# An antibody Fv against RNA polymerase subunit Rpo5

Target, DNA-directed RNA polymerase subunit Rpo5: MTKKFDVLTHDLVPNHILLTEEETQELLKRYSITRGQLPKIKSSDVVVKQIGAKPGDVLKIIRRSLTAGKAVAYRLVID

Starting Fv: VH: QVQLQQSGAELVKPGASVKLSCKASGYTFTNYEYNWVRQRPEQGLEWIGWIYARNGQTQYNEKFKGKATLTTDTSSSTAYMQLSRLTSEDSAVYFCARELAVSPFAYWGQGTLVTVSA VL: DIVMTQSPATLSVTPGDRVSLSCRASQSIDDDLHWYQQKSHESPRLLIKYASELVSGIPSRFSGSGSGSDFTLSINSVEPEDVGVYYCQNDYDDALTFGAGTKLELK

Backbone model:
């Protein structure tokens, strides 16, 4: 374990990874859910625009913190 | 399809630096994190670090901080790793690898052999 | 850091044997455990993801089981082409640690 003061950090900007359709179907199968059951993110979101994602696309969002670790979420892009 | 093409073998002297490349094709370069893995002779796999191509954000295995520096060049769809202050302990094959969104390291480069010899 | 411990270090087998390779994590990592095969002079190849999901194109003789901290890769009938080193990998946290590997060799 590193010293507490050596980990005085800000949360990193979340990484957004665009899934292909094949990857989306694999994700939905793994969790036995439909696309519509995913939590949503608006197509007007700044990051969604920056990565060129469109309504219907699915994003993997990875939040990393030196103190809190890694958290992964998936979001469906909507209008 | 998806390919990670790594630069050729390097023979270098102790104390030198080397910059290895990993050229991506077949997908949007900026959507992914690129990982580097070391394998010393007759030894296992060691994760070095990753770089997110969209913003240059990195994370390193503590063991490699100060040894490895990861960068990208979006215009050439290439990830780089510079290894500095080389010693014989740095002689190894170095792989680049990419995750899929729903799979871990699904794509691997062919590896680059680095030999550090006096 | 999460330490991944693989055993045995080397496993000598005869074609047709059923074999099991062990991987233990130093803490619970849920099912964020992946298995790779590396043949001589090749890049690693992903076999099993999330402890038990067989990757498309991998022979069905390979299977994975376990969750939490104790994981197993099984080959139900070893083929000569299965010679190589098998690595488990933690993907639970930001330190993507590998086990030291199990070398599978023919007698």
């Amino acid at each position: 374990m590193t010293k507490k003061f050596d980990v005085l950090t800000h949360d990193l900007v979340p990484n957004h990874i665009l899934l292909t359709e094949e990857e989306t179907q694999e994700l939905l199968k793994r969790y036995s859910i439909t696309r519509g059951q995913l939590p949503k993110i608006k197509s007007s979101d700044v990051v969604v625009k920056q990565i060129g994602a469109k309504p219907g696309d699915v994003l993997k969002i990875i939040r990393r913190s030196l103190t809190a670790g890694k958290a992964v979420a998936y979001r469906l892009v909507i209008d | 399809q998806v390919q990670l093409q790594q630069s050729g073998a390097e023979l270098v002297k102790p104390g030198a630096s080397v910059k290895l490349s990993c050229k991506a094709s077949g997908y949007t370069f900026t959507n992914y994190e690129y990982n580097w893995v070391r394998q010393r002779p007759e030894q296992g796999l060691e994760w070095i670090g990753w770089i997110y191509a969209r913003n240059g954000q990195t994370q390193y295995n503590e063991k490699f901080k100060g040894k490895a520096t990861l960068t990208t060049d979006t215009s050439s769809s290439t990830a780089y790793m510079q290894l500095s202050r080389l010693t014989s302990e740095d002689s190894a094959v170095y792989f680049c690898a990419r995750e899929l969104a729903v799979s871990p390291f699904a794509y691997w480069g062919q590896g680059t052999l680095v030999t550090v010899s006096a | 850091d999460i330490v991944m411990t693989q055993s045995p270090a080397t496993l000598s087998v005869t074609p047709g044997d059923r074999v099991s390779l062990s991987c233990r994590a130093s803490q619970s990592i849920d099912d964020d455990l992946h298995w790779y095969q590396q043949k001589s002079h090749e890049s690693p190849r992903l076999l099993i993801k999330y402890a038990s999901e067989l990757v498309s194109g991998i022979p069905s003789r390979f299977s994975g089981s376990g969750s939490g901290s104790d994981f197993t890769l099984s080959i139900n009938s070893v083929e000569p082409e299965d010679v190589g080193v098998y690595y488990c990998q933690n993907d639970y946290d930001d330190a993507l640690t590998f086990g030291a590997g199990t070398k599978l060799e023919l007698k």

The site spanned target strands (Asn15 to Leu18, Lys60, Arg64, Lys70) and a helix (Glu23 to Arg30). Binder residues are labelled VH or VL and numbered sequentially along each chain; unlabelled residues are the target's. All structures and all judgments of binding were computed rather than measured. Each trial was compared with the reference, the best design up to then.

## The CDR3 loops and CDR-H2

Trial 1 combined VH p.Ala101Met and VL p.Asp91Glu. VH Ala101 had rested on Leu19, its backbone hydrogen-bonded to Glu23 and Lys60, while VL Asp91 had formed a salt bridge with Lys70. The swaps left a much weaker predicted binder, with no reliable pose. Either longer side chain may have overfilled its space.

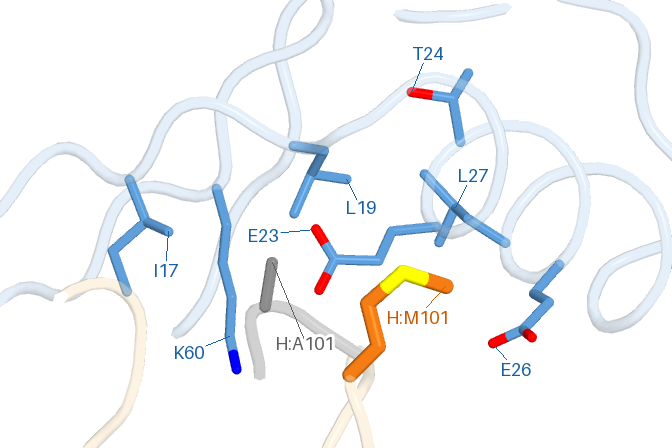
VH p.Ala101Met near Leu19, Glu23 and Lys60, with the old side chain gray, the new one orange and target residues blue. These views use one predicted model apiece and draw its polar contacts as dashes; the text counts only contacts that most of the models share.

Trial 2 made VL p.Leu96Asp, at a position without lasting target contact. The swap likely favored complex formation and was carried forward. The aspartate made no lasting contact either, so the contacts did not explain the gain.

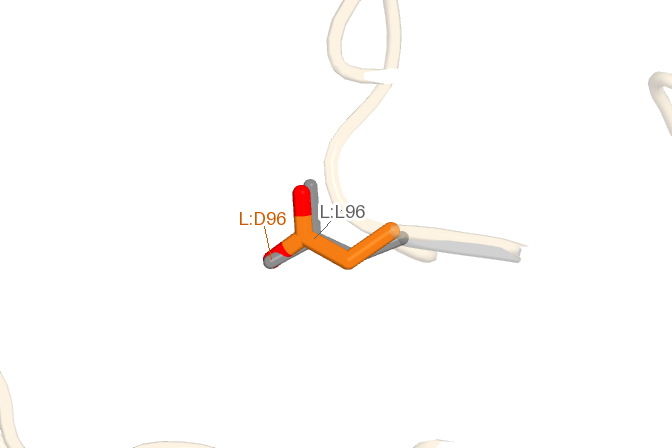
VL p.Leu96Asp, with no target residue close enough to draw.

Trial 3 paired VH p.Arg54Leu with VH p.Ala106Asp. The arginine had lain against Ile51; the alanine had no steady partner. Predicted binding of the mutant was greatly diminished, and no dependable pose emerged. Leucine might seem a natural neighbor for isoleucine, but the arginine's reach or charge may have mattered.

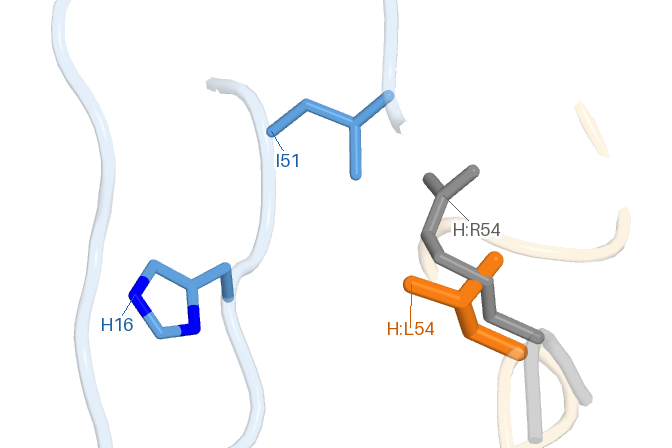
VH p.Arg54Leu near His16 and Ile51, with the variant laid onto the earlier pose.

Trial 4 brought VL p.Asp94Glu and VL p.Ala95Pro. The aspartate had formed a salt bridge with Arg64, and the alanine had no steady contact. Together they gave a greatly improved predicted affinity and entered the reference. The glutamate kept the bridge and also reached Lys70, while VH Trp50 gained Asn15 and VH Gln57 gained Val13. Extra reach and a proline-stiffened loop could each have helped.

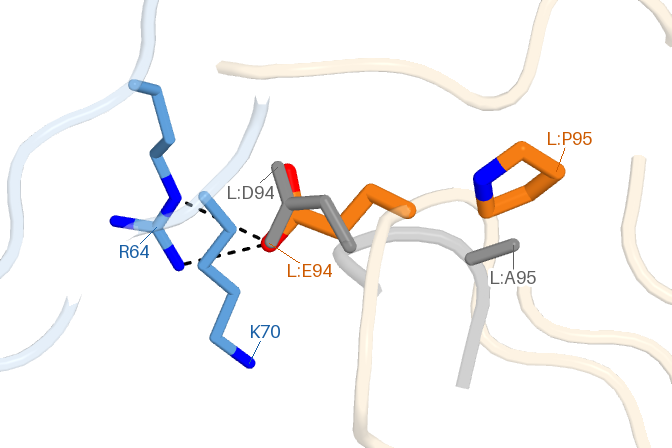
VL p.Asp94Glu and p.Ala95Pro, with Arg64 and Lys70.

Trial 5 tested VH p.Ala106Asp alone, again replacing an alanine with no steady partner. With it installed, the binder was predicted to be about equivalent, and the reference stood. The aspartate stayed off the target, but the pose shifted, moving VH Asn31 from Ile17 and Leu18 to Thr20. This made VH p.Arg54Leu the likelier culprit in trial 3, although the reference had since changed.

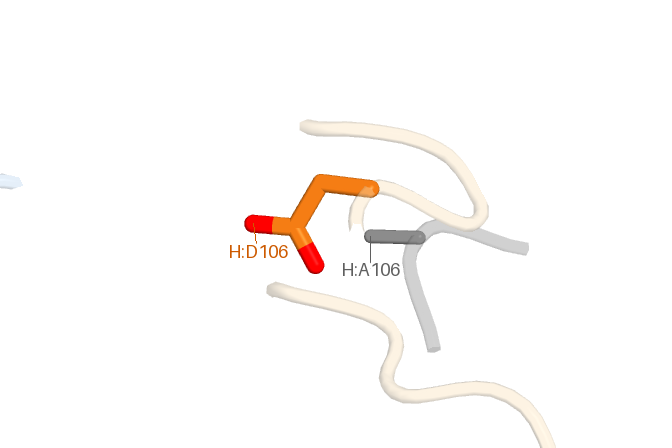
VH p.Ala106Asp, with no target residue close enough to draw.

## The strand face and the helix flank

Trial 6 joined VH p.Gln57Asp to VH p.Pro104Gly. The glutamine had touched Leu12 and hydrogen-bonded to Asn15 and the Val13 backbone; the proline had no steady contact. The swaps left a far weaker binder in the model. The aspartate only grazed Val13 and Asn15, and VH Val102 lost Leu19 and its backbone bond to Arg30. Aspartate is shorter and cannot donate side-chain hydrogen bonds, and glycine may have loosened CDR-H3.

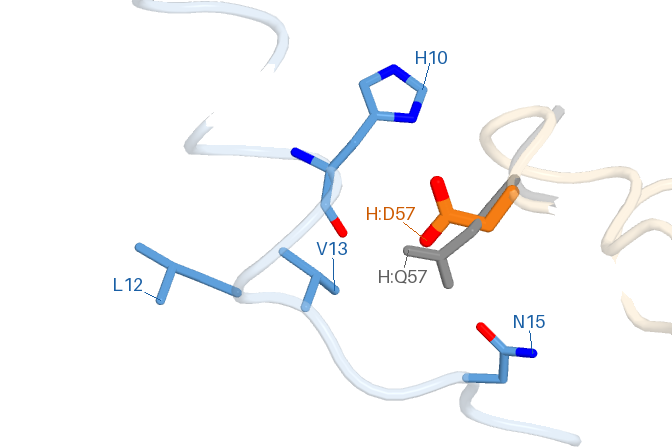
VH p.Gln57Asp beside Leu12, Val13 and Asn15.

Trial 7 combined VH p.Glu33Tyr and VL p.Glu53Asp. VH Glu33 had bonded to Asn15 and formed a salt bridge with Arg64; VL Glu53 had bridged to Arg30, close to the like-charged Glu26. The pair was predicted to strongly disfavor complex formation. The tyrosine kept the Asn15 bond and lay on Ile17 and Ile62, but both salt bridges vanished, and VH Asn31 lost Ile17 and Leu18. The ring's bulk may have displaced its loop.

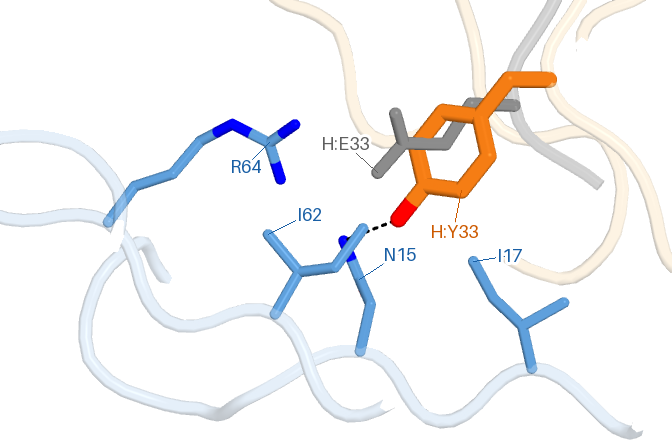
VH p.Glu33Tyr among Asn15, Ile17, Ile62 and Arg64.

Trial 8 made VL p.Lys49Gly, removing a framework lysine that paired with Glu26 while sitting near Arg30. The mutant's computed binding was diminished. Glycine made no steady contact, and VL Glu94 slipped off Lys70. The salt bridge apparently outweighed any repulsion from Arg30.

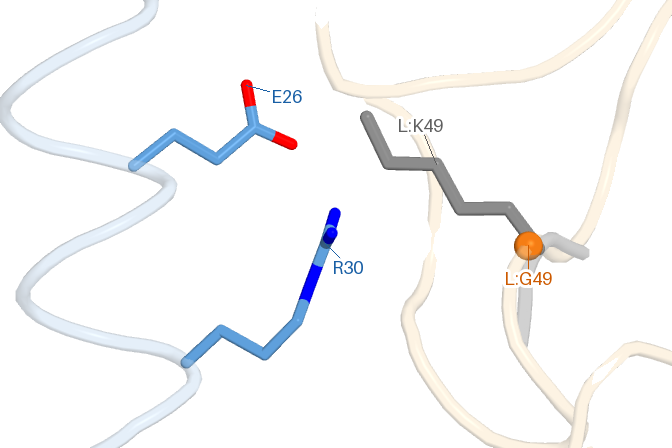
VL p.Lys49Gly opposite Glu26 and Arg30.

Trial 9 coupled VH p.Glu33Tyr with VH p.Ala101Asp, replacing the partner of Asn15 and Arg64 and the alanine on Leu19. The swaps severely compromised predicted affinity, and no credible pose remained. Besides the tyrosine's bulk, a carboxylate between greasy Leu19 and acidic Glu23 was plausibly costly.

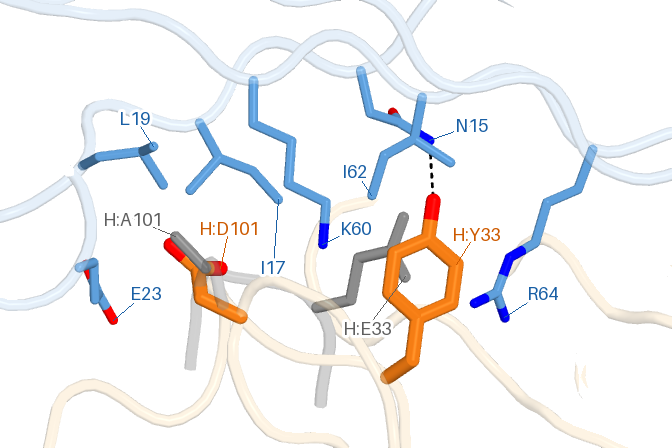
VH p.Ala101Asp and p.Glu33Tyr, with Asn15, Ile17, Leu19, Glu23 and Arg64.

Trial 10 put VH p.Glu33Gln, at the same contact with Asn15 and Arg64, together with the peripheral VH p.Ala106Asp. With both installed, the binder was predicted to be superior and became the reference. The glutamine traded those bonds for contact with Ile17. The pose shifted, and VH Tyr52 met Ile17 and hydrogen-bonded to the Leu18 backbone. Since VH p.Ala106Asp alone had been neutral, the glutamine probably made the difference, perhaps because an uncharged group of modest size suited Ile17.

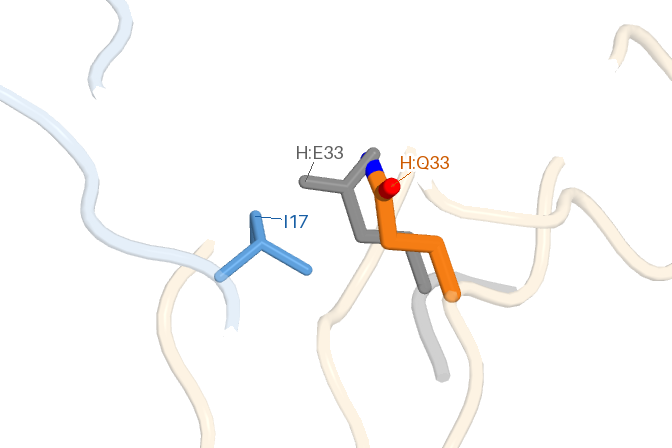
VH p.Glu33Gln beside Ile17, with the old binder laid onto the new pose.

## The VL loops and the sides of CDR-H3

Trial 11 introduced VL p.Glu53Tyr and VL p.Glu94Gln, replacing the salt-bridge partners of Arg30 and Arg64, respectively. They left a much weaker predicted binder. The tyrosine only brushed Arg30, the glutamine only brushed Ile62, and VH Val102 lost Glu26 and Arg30. Removing both charges probably loosened the hold on the arginines.

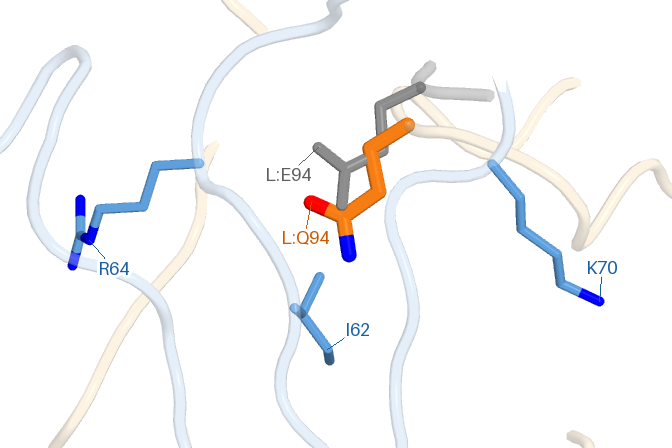
VL p.Glu94Gln near Ile62, Arg64 and Lys70.

Trial 12 paired VH p.Gln59Ser with VL p.Asp93Glu. The glutamine had leaned on Arg64; the aspartate had touched Gly69 and bonded to the Lys70 backbone. Complex formation was likely much disfavored. Both replacements made only glancing contacts, and VL Asp91 lost its bonds to Lys70. Serine may have been too short, or glutamate too long.

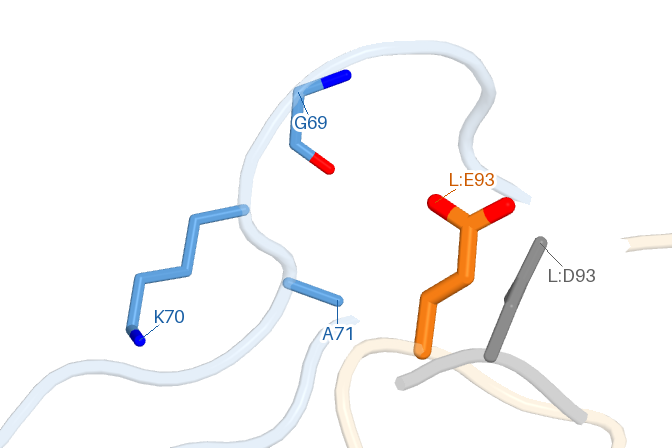
VL p.Asp93Glu beside Gly69, Lys70 and Ala71.

Trial 13 combined VH p.Leu100Ser, where leucine had rested on Glu23, with VH p.Pro104Gly, which lay off the target. Modelled binding of the mutant was roughly preserved, and the reference stood. The serine still touched Glu23, and VH Ser103 gained a hydrogen bond to Glu26. The Glu23 contact apparently did not require a large hydrophobic side chain.

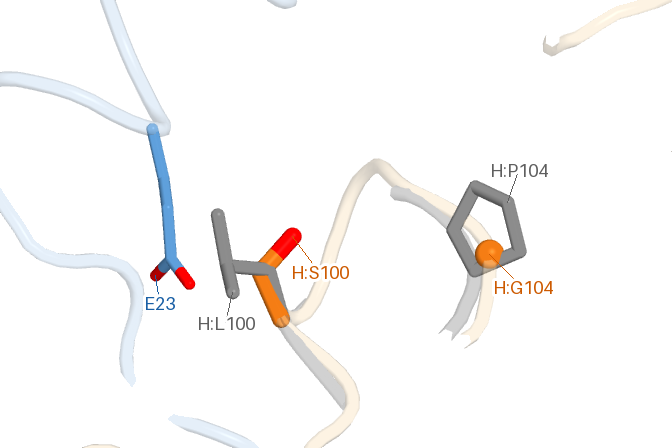
VH p.Leu100Ser and p.Pro104Gly, with Glu23.

Trial 14 isolated VH p.Pro104Gly, again removing a proline with no steady target contact. Introduced alone, it badly compromised predicted affinity, and no trustworthy pose was found. The proline may have braced CDR-H3. If so, VH Ser100 had offset its loss in trial 13, perhaps by allowing the new bond to Glu26.

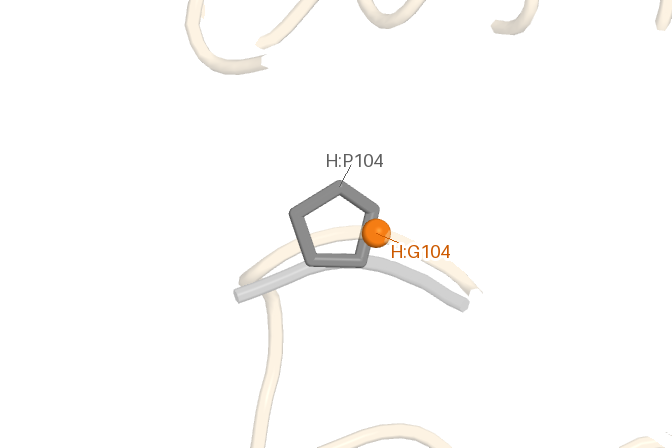
VH p.Pro104Gly laid onto the earlier pose, with no target residue close enough to draw.

Trial 15 made VL p.Glu53Leu and VL p.Tyr92Arg. The glutamate had bridged to Arg30, and the tyrosine had skimmed Lys70. With both installed, the binder was expected to be about equivalent, and neither was kept. The leucine scarcely reached Arg30, while the arginine hydrogen-bonded to the Lys70 backbone. Either that bond compensated, or the bridge, so near Glu26, had been worth little.

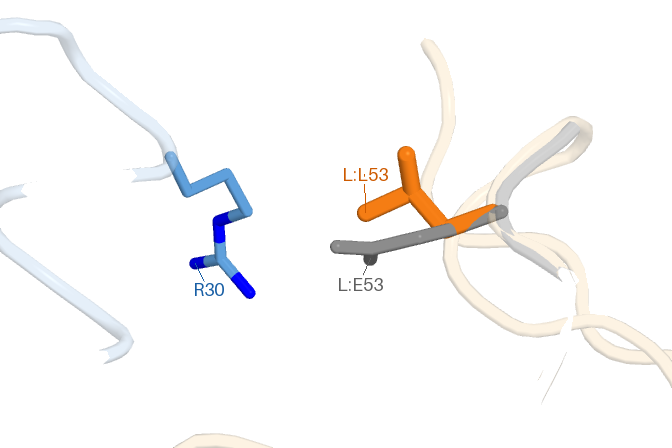
VL p.Glu53Leu opposite Arg30.

## The whole interface

The best design came from trial 10 and carried VH p.Glu33Gln and p.Ala106Asp with VL p.Asp94Glu, p.Ala95Pro and p.Leu96Asp. It was predicted to bind far better than the start, in a confidently modelled pose.

Final Fv: VH: QVQLQQSGAELVKPGASVKLSCKASGYTFTNYQYNWVRQRPEQGLEWIGWIYARNGQTQYNEKFKGKATLTTDTSSSTAYMQLSRLTSEDSAVYFCARELAVSPFDYWGQGTLVTVSA VL: DIVMTQSPATLSVTPGDRVSLSCRASQSIDDDLHWYQQKSHESPRLLIKYASELVSGIPSRFSGSGSGSDFTLSINSVEPEDVGVYYCQNDYDEPDTFGAGTKLELK

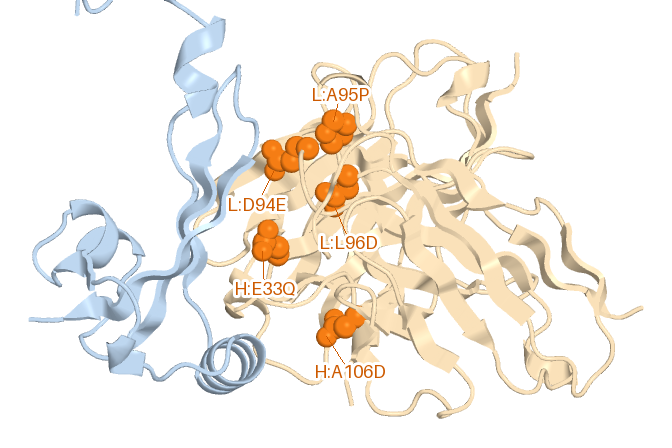
The final complex, with the target pale blue, the binder pale orange and changed side chains as orange spheres.

The predictions favored a compact CDR-H3 tip against Leu19 and the helix: small VH Ala101 and hydrophobic VH Val102, supported by VH Pro104. On the strand face, they favored neutral VH Gln33 and aromatic VH Tyr52 on Ile17, with VH Gln57 bonding to Asn15. Charges were best matched by VL Glu94 at Arg64, VL Asp91 and Asp93 at Lys70, and VL Lys49 at Glu26. The bridge from VL Glu53 to Arg30 looked more negotiable.

Removing VL Lys49, or placing glycine at VH 104 on its own, was predicted to weaken binding. Tyrosine at VH 33, larger residues at VH 101, leucine at VH 54, shorter residues at VH 57 or 59, longer acids at VL 91 or 93, and loss of the VL 94 charge also looked best avoided, though each was tested only alongside another swap.